Scientist: The binder covers a patch of strands, helices and loops with exposed aromatic side chains. It belongs to a ribonuclease H1 N-terminal domain-containing protein from Boletus edulis BED1.

The target sequence is: MPVVTAPPVPTLLDSPVTTVKVNGQTIYRKTYKGTDFDVPKEDSEGPFYVITKGYRIGIIDNWGVASDAVTGVSGAVFCKVDTMEAALAKMLRAIDSKAAKVLEKK

The starting minibinder is: MKKFSDEEIKEVVEAAAGQSGKGDDPEYNKWVESNIKAANEGDDTAKENLKAILKAAEEEGLEKLAEFIRKVLA

Predicted structure:
């Protein structure tokens, strides 16, 4: 039997990696201190959009997808970083400081 | 009542893209330009988007873009 491995994801943490299907699309997630956040596929070359406050939070490597999380959202916080390592550091720092928050649409 | 011309807005966005090394993400740059234009014309949703863009510009060190956005929001 061929082993179907989980999709490649960044493994910069000891936390488990999960996948979730939304409307037939696969979303990769990691958990840090009880907070779930999006991560791109393991071999992503960017760009990396770090969303710490928005309709969903995490690291997204496509502006078409990232914009849905922040457009028309009061209090959205994001930035673009050059590397996955920097993106992950920013995301974890936001979680540690209690700045990371999934916001609701008005 | 527009404060700034479309040419001024395009120039600021293009300069920021060149400064950051992020000029090869045209969908992001187009989204930023579109929001500045709409906010310049009084669109309140675009002004909310600009608040997030301003924070991103400050975090990324894009001071000319940040300063321009502050003027648009003033």
């Amino acid at each position: 039997m061929p082993v179907v491995t989980a999709p490649p994801v960044p493994t910069l943490l000891d936390s488990p990696v999960t996948t979730v299907k939304v409307n037939g699309q696969t979303i990769y997630r990691k958990t840090y201190k009880g907070t779930d956040f999006d991560v791109p596929k393991e071999d992503s070359e960017g760009p990396f959009y770090v969303i710490t406050k928005g309709y969903r939070i995490g690291i997204i490597d496509n502006w078409g997808v990232a914009s849905d999380a922040v457009t028309g959202v009061s209090g959205a916080v994001f930035c673009k970083v050059d590397t996955m390592e920097a993106a992950l550091a920013k995301m974890l720092r936001a979680i540690d400081s209690k700045a990371a928050k999934v916001l609701e649409k008005k | 009542m527009k404060k700034f011309s479309d040419e001024e807005i395009k120039e600021v966005v293009e300069a920021a893209a060149g400064q950051s090394g992020k000029g090869d993400d045209p969908e992001y740059n187009k989204w930023v330009e579109s929001n500045i234009k709409a906010a310049n014309e009084g669109d309140d949703t675009a002004k909310e988007n600009l608040k997030a863009i301003l924070k991103a510009a400050e975090e990324e060190g894009l001071e000319k873009l940040a300063e321009f956005i502050r003027k648009v929001l003033a």

How do they meet?

Colleague: All structures and effects on binding here are computed, not measured. The binder's Asp25 hydrogen-bonds to target Tyr49. On binder helix 2, Tyr28 and Trp31 lie against target Trp63 and Phe78. Along helix 3, Asn49, Ala52, Ala56, Glu59 and Glu60 follow the target from Thr71 to Lys80, with Glu59 also reaching Lys90.

Scientist: Call the best design so far the parent. What does Lys22His+Glu27Ile+Glu60Arg do?

Colleague: It is predicted to be strongly deleterious, with no reliable binding pose. Lys22 and Glu27 only graze the target, whereas Glu60 rests on target Lys80 and hydrogen-bonds to its backbone. Arginine might repel that lysine, but no replacement is isolated.

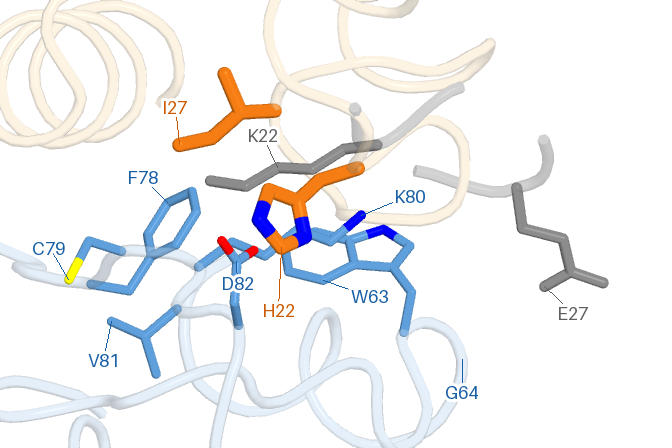
Lys22His+Glu27Ile overlaid on the parent's pose near target Trp63 and Lys80, with old side chains gray, new ones orange and target residues blue. Each close-up shows one of several predicted models, with close polar atoms joined by dashes; the text follows the consensus of the predictions, so the two can differ.

Scientist: And Trp31Tyr+Ile53Val+Ala56Asn?

Colleague: This variant is predicted to stabilize the complex and becomes the parent. Tyr31 keeps target Trp63 and the hydrogen bond to Thr71, trading Val70 and Phe78 for Ser67. Asn56 stays on target Phe78 and adds a hydrogen bond to the Lys80 backbone, which alanine's side chain cannot make. Position 53 remains marginal. Elsewhere, binder Gly23, Glu27 and Glu48 gain contacts with target Lys80, Trp63 and Ser74, respectively, while Glu60 loses its backbone bond and Glu59 its packing against Lys90. No single replacement can take the credit.

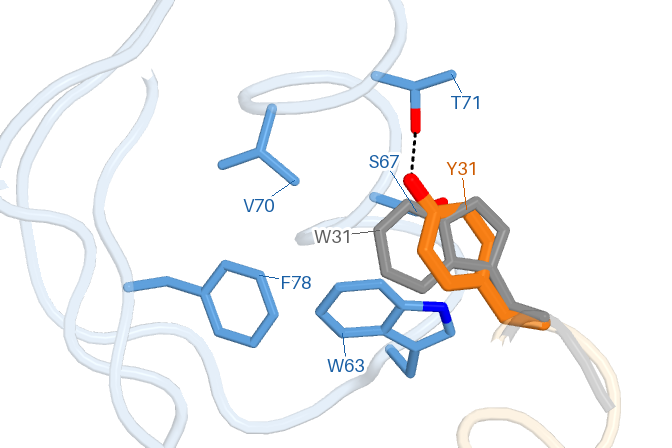
Trp31Tyr beside target Trp63, Ser67, Val70, Thr71 and Phe78.

Scientist: What about Ser20Tyr+Asp25Phe, in the loop before helix 2?

Colleague: The pair is predicted to destabilize the complex greatly, leaving the binder's placement uncertain. In the parent, Ser20 hydrogen-bonds to target Lys80, and Asp25 to Tyr49 while touching Pro47. Bulky rings probably disrupt these polar contacts or crowd the loop.

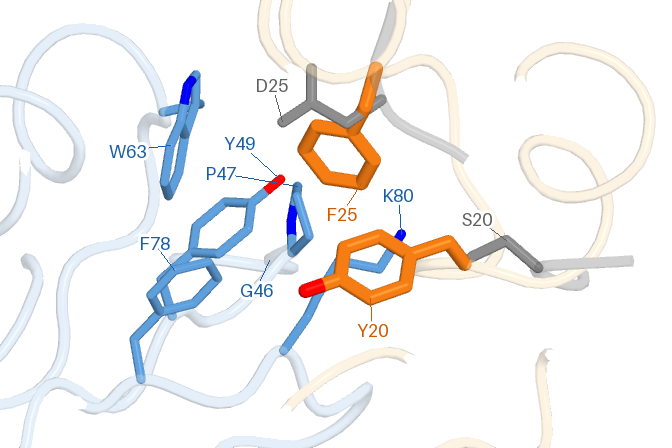
Ser20Tyr+Asp25Phe overlaid on the parent's pose near target Pro47, Tyr49 and Lys80.

Scientist: How does Asn56Val fare?

Colleague: It is predicted to be deleterious. Valine still meets target Phe78 but cannot hydrogen-bond to the Lys80 backbone. The binder loop also loses Gly23's bond to Lys80 and Asp25's contact with Pro47. The amide appears to supply something that packing alone does not.

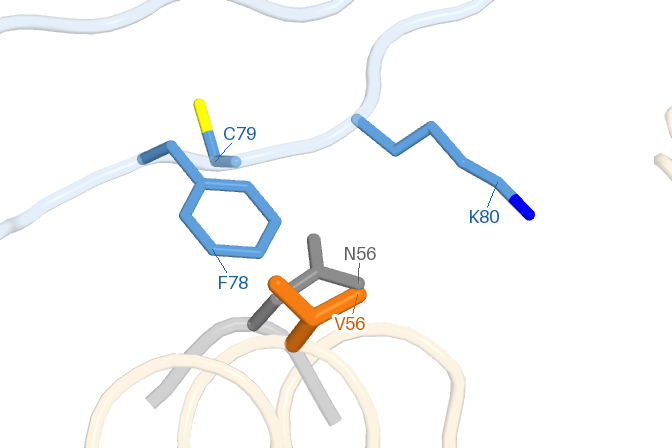
Asn56Val beside target Phe78, Cys79 and Lys80.

Scientist: What happens with Tyr31Phe+Glu48Gln?

Colleague: A large destabilization is predicted, and no dependable pose emerges. Phenylalanine lacks the hydroxyl for bonding to target Thr71, while glutamine removes the charge from a side chain that bonds to Ser74. The hydroxyl is a plausible cause, though either change could matter.

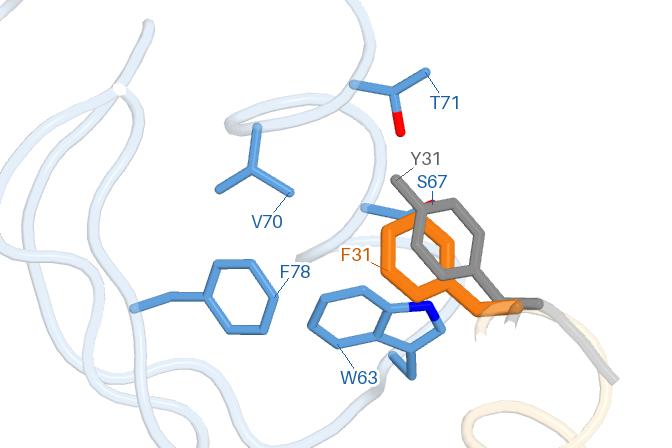
Tyr31Phe with target Trp63, Ser67 and Thr71.

Scientist: And Tyr28Ile+Glu59Arg?

Colleague: That is predicted to be strongly deleterious. Ile28 retains target Tyr49 and Trp63 but no longer reaches Phe78. Arg59 gives up the salt bridge to target Lys90, as expected from reversing the charge. Binder Gly23 and Asn56 also lose their bonds to Lys80, and Asp25 leaves Pro47, so the disturbance seems to spread.

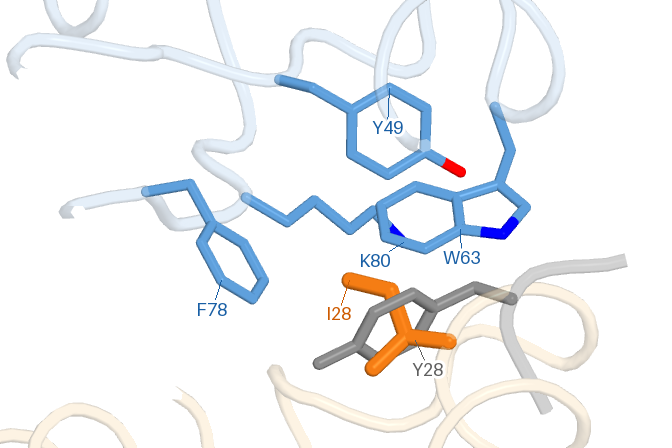
Tyr28Ile among target Tyr49, Trp63, Phe78 and Lys80.

Scientist: What does Lys22Ala do?

Colleague: It is predicted to be neutral, so the parent stays. The lysine has no persistent target contact, whereas alanine nestles against target Lys80, Val81 and Asp82. Added contacts need not mean better predicted binding.

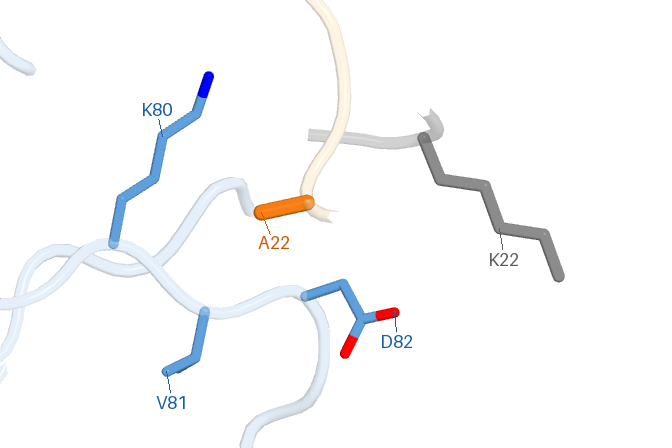
Lys22Ala near target Lys80, Val81 and Asp82, with the parent overlaid on the variant's pose.

Scientist: How about Ser20Gln+Glu60Val?

Colleague: Together they are predicted to destabilize the complex. Both withdraw from target Lys80: Gln20 loses serine's hydrogen bond, and Val60 only brushes the lysine that glutamate lies against. Binder Asp25 also loses Pro47. Removing an acid beside that positive charge may contribute.

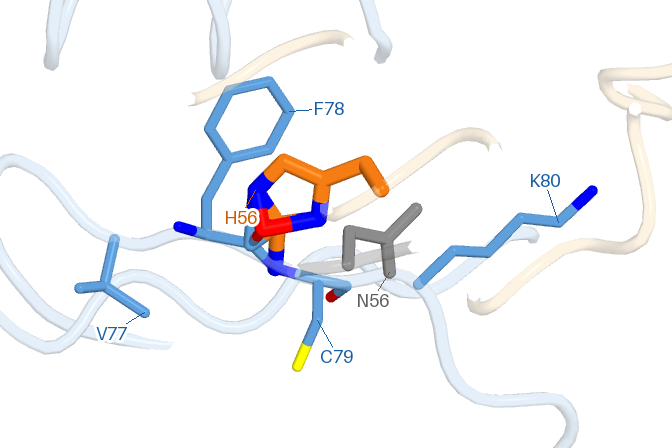
Asn56His, from the variant discussed next, beside target Val77, Phe78, Cys79 and Lys80.

Scientist: What of Tyr28Ser+Glu48Leu+Asn56His, which in sequence comes just before that pair, on the same parent?

Colleague: It is predicted to be severely deleterious, without a trustworthy pose. Serine removes the ring spanning target Tyr49, Trp63 and Phe78, leucine cannot hydrogen-bond to Ser74, and histidine may fit poorly against the Lys80 backbone. Their shares cannot be separated. The predicted loss is larger than for Ser20Gln+Glu60Val.

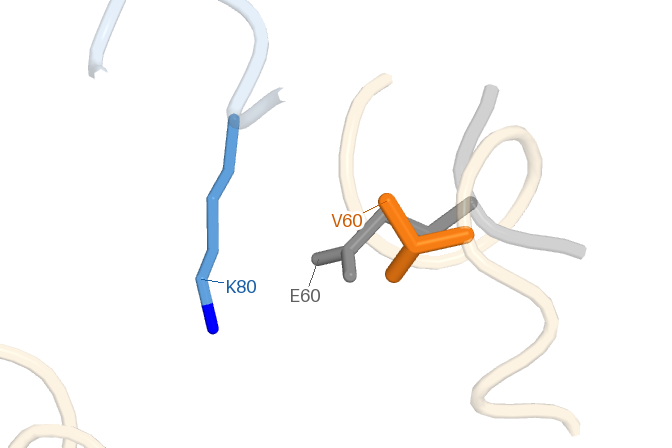
Glu60Val beside target Lys80.

Scientist: And Ser20Ala alone?

Colleague: The prediction is neutral. Alanine loses the hydrogen bond to target Lys80, so that bond appears dispensable. This points toward Glu60Val in the earlier pair, although glutamine at 20 could carry its own cost.

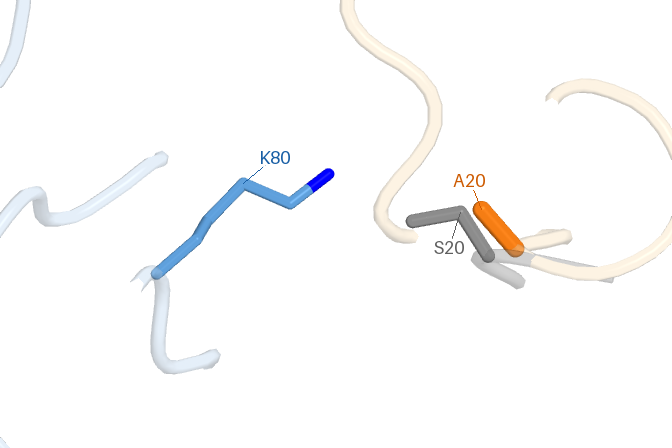
Ser20Ala beside target Lys80.

Scientist: What does Met1Ser do?

Colleague: It is predicted to be beneficial and is carried forward. Neither residue at the binder's N-terminus makes a lasting contact with the target, so the contacts do not explain the gain.

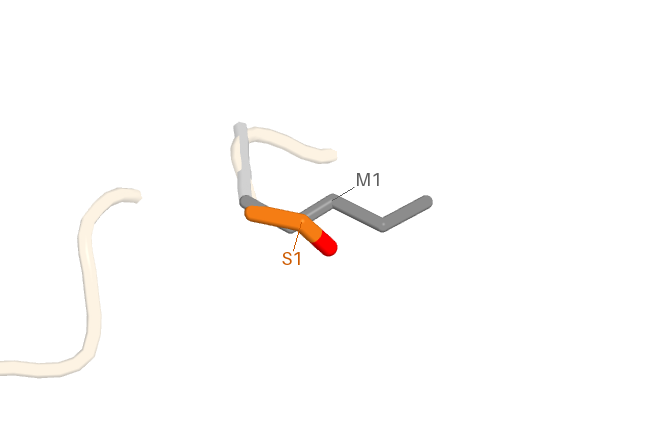
Met1Ser, with no target residue close enough to draw.

Scientist: How does Tyr28Gly fare?

Colleague: It is predicted to destabilize the complex severely, and the binder cannot be placed with confidence. Glycine removes all side-chain packing against target Tyr49, Trp63 and Phe78, and may also loosen helix 2. Here the loss traces to one position.

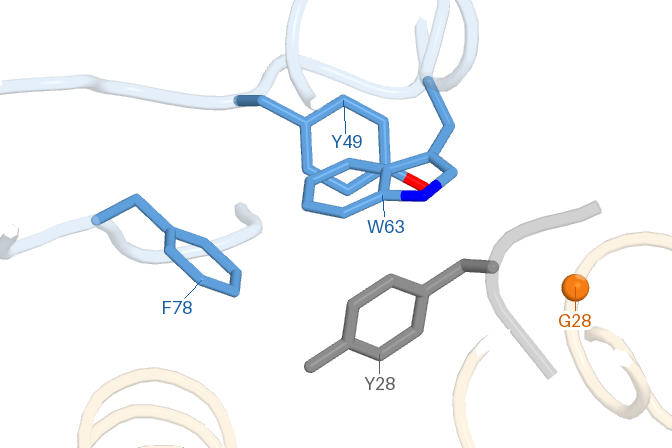
Tyr28Gly overlaid on the parent's pose among target Tyr49, Trp63 and Phe78.

Scientist: What about Lys22Ala+Glu48Ile?

Colleague: This pair is predicted to stabilize the complex and gives the new parent. Ala22 again settles against target Lys80, Val81 and Asp82. Ile48 exchanges glutamate's contacts with target Ser74 for packing on Gly72 and Val73. Around Lys80, the model gains a Ser20 hydrogen bond and loses a Glu60 salt bridge relative to the preceding parent. Since Lys22Ala alone is neutral on an earlier parent, nonpolar packing by Ile48 is the likelier source, though the two may cooperate.

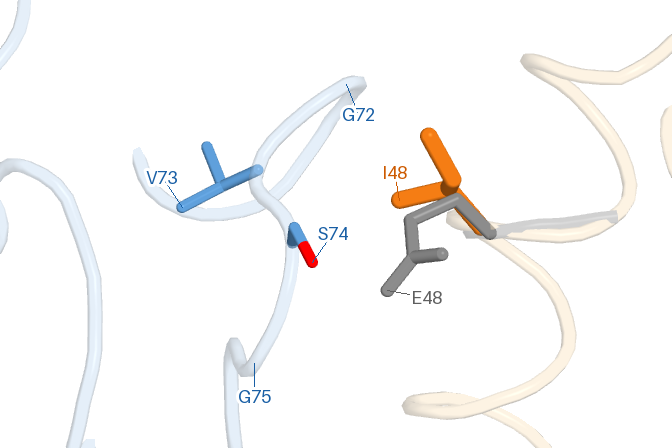
Glu48Ile beside target Gly72, Val73, Ser74 and Gly75.

Scientist: And Tyr28Phe+Asn49Glu+Ala52Ser?

Colleague: The variant is predicted to be strongly deleterious, with its pose unresolved. The parent's Asn49 touches target Thr71 and hydrogen-bonds to the Gly72 backbone, and glutamate lacks its donor group. Serine adds polarity where Ala52 meets target Phe78, while position 28 loses its hydroxyl. Any of these could contribute.

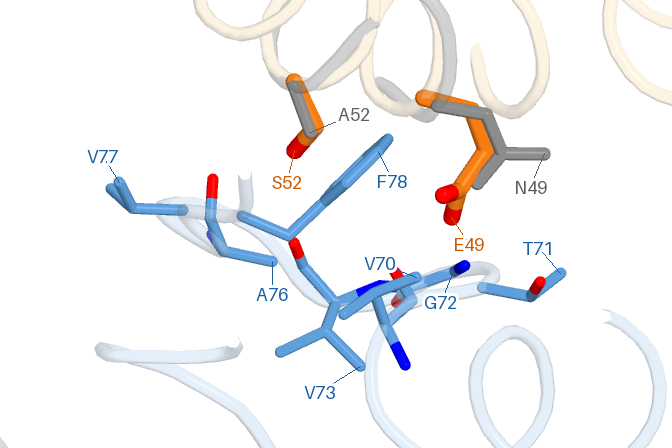
Asn49Glu+Ala52Ser overlaid on the parent's pose near target Thr71, Gly72 and Phe78.

Scientist: What comes of Gly21Met+Tyr31Lys+Ile48Lys?

Colleague: Marked destabilization is predicted, with no convincing pose. Lysines replace both the ring against target Trp63 and the isoleucine against Gly72 and Val73, probably putting charge where packing is preferred. Gly21 only skims target Asp82, but methionine might restrict the binder's loop.

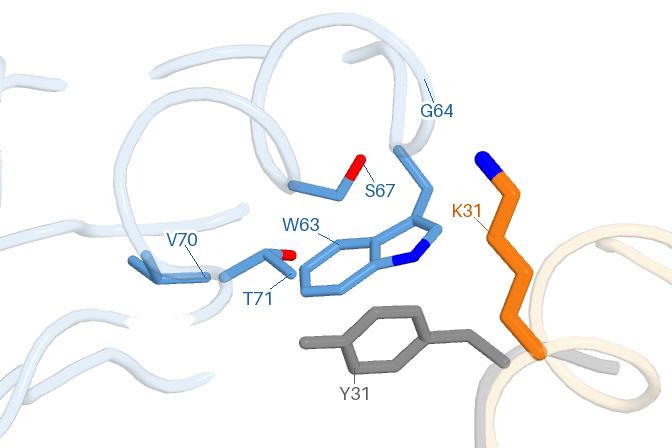
Tyr31Lys overlaid on the parent's pose near target Trp63, Ser67 and Thr71.

Scientist: How about Thr45Ser, in helix 3?

Colleague: It is predicted to be neutral and is not kept. Threonine's faint contact with target Gly72 disappears, as does binder Ile48's with Val73. Position 45 seems peripheral.

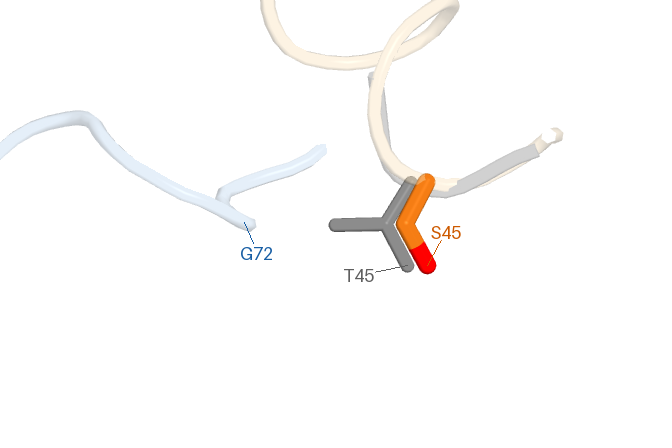
Thr45Ser near target Gly72.

Scientist: And Ala52Met+Glu59Arg+Glu60Met?

Colleague: These are predicted to destabilize the complex greatly. Met52 reaches target Val70 as well as Phe78, Met60 stays against Lys80, and Arg59 swaps the Lys90 salt bridge for a hydrogen bond to the Phe78 backbone. Binder Tyr31 gains packing on Thr71, but Ser20 loses Lys80, and Ala22 loses Lys80 and Val81. Removing acids near the target's lysines may outweigh the added packing, or the larger Met52 may shift the binder.

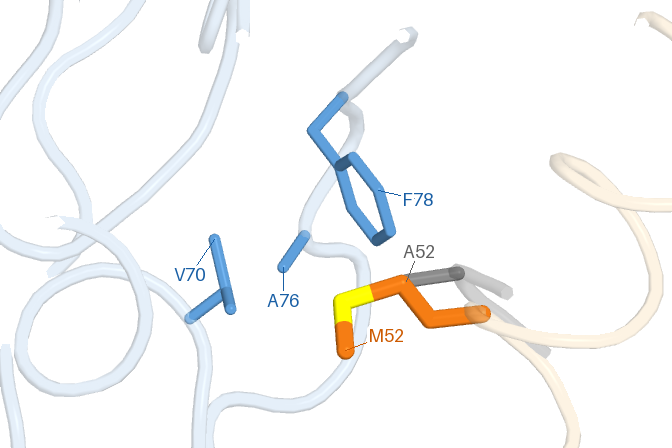
Ala52Met beside target Val70, Ala76 and Phe78.

Scientist: Which design is best overall?

Colleague: The one carrying Met1Ser+Lys22Ala+Trp31Tyr+Glu48Ile+Ile53Val+Ala56Asn. It is predicted to bind far better than the start, with a confidently modelled interface.

Its sequence is: SKKFSDEEIKEVVEAAAGQSGAGDDPEYNKYVESNIKAANEGDDTAKINLKAVLKNAEEEGLEKLAEFIRKVLA

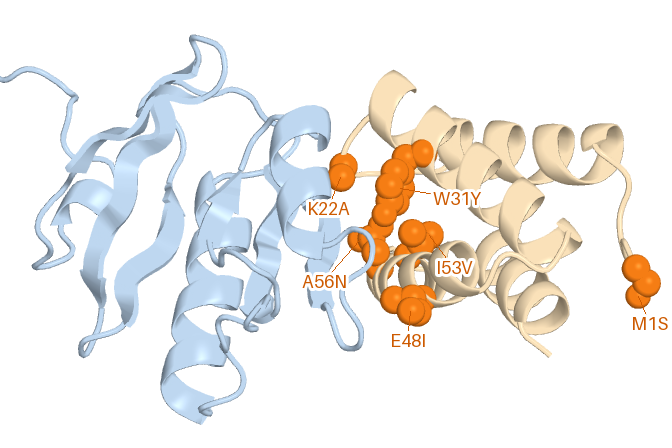
The final complex, with the target pale blue, the binder pale orange and side chains that differ from the start as orange spheres.

Scientist: So what does this target want from a binder?

Colleague: The predictions favor aromatic packing at the center: binder Tyr28 across target Tyr49, Trp63 and Phe78, and Tyr31 against Trp63 with a hydrogen bond to Thr71. They also favor an amide at 56 that reaches the target's Lys80 backbone. Positions 28 and 56 have the clearest support, from single replacements.

Combined replacements give more tentative support to nonpolar Ile48 and hydrogen-bonding Asn49 at the target's Gly72 loop, small Ala52 over Phe78, Asp25 beside Tyr49, and acids at 59 and 60 facing Lys90 and Lys80. Alanine is tolerated at 20 and 22, and serine at 45.

The predictions disfavor removing the ring at 28 or substituting valine at 56, along with variants that put bulky rings at 20 and 25, lysines at 31 and 48, or arginine near the target's lysines.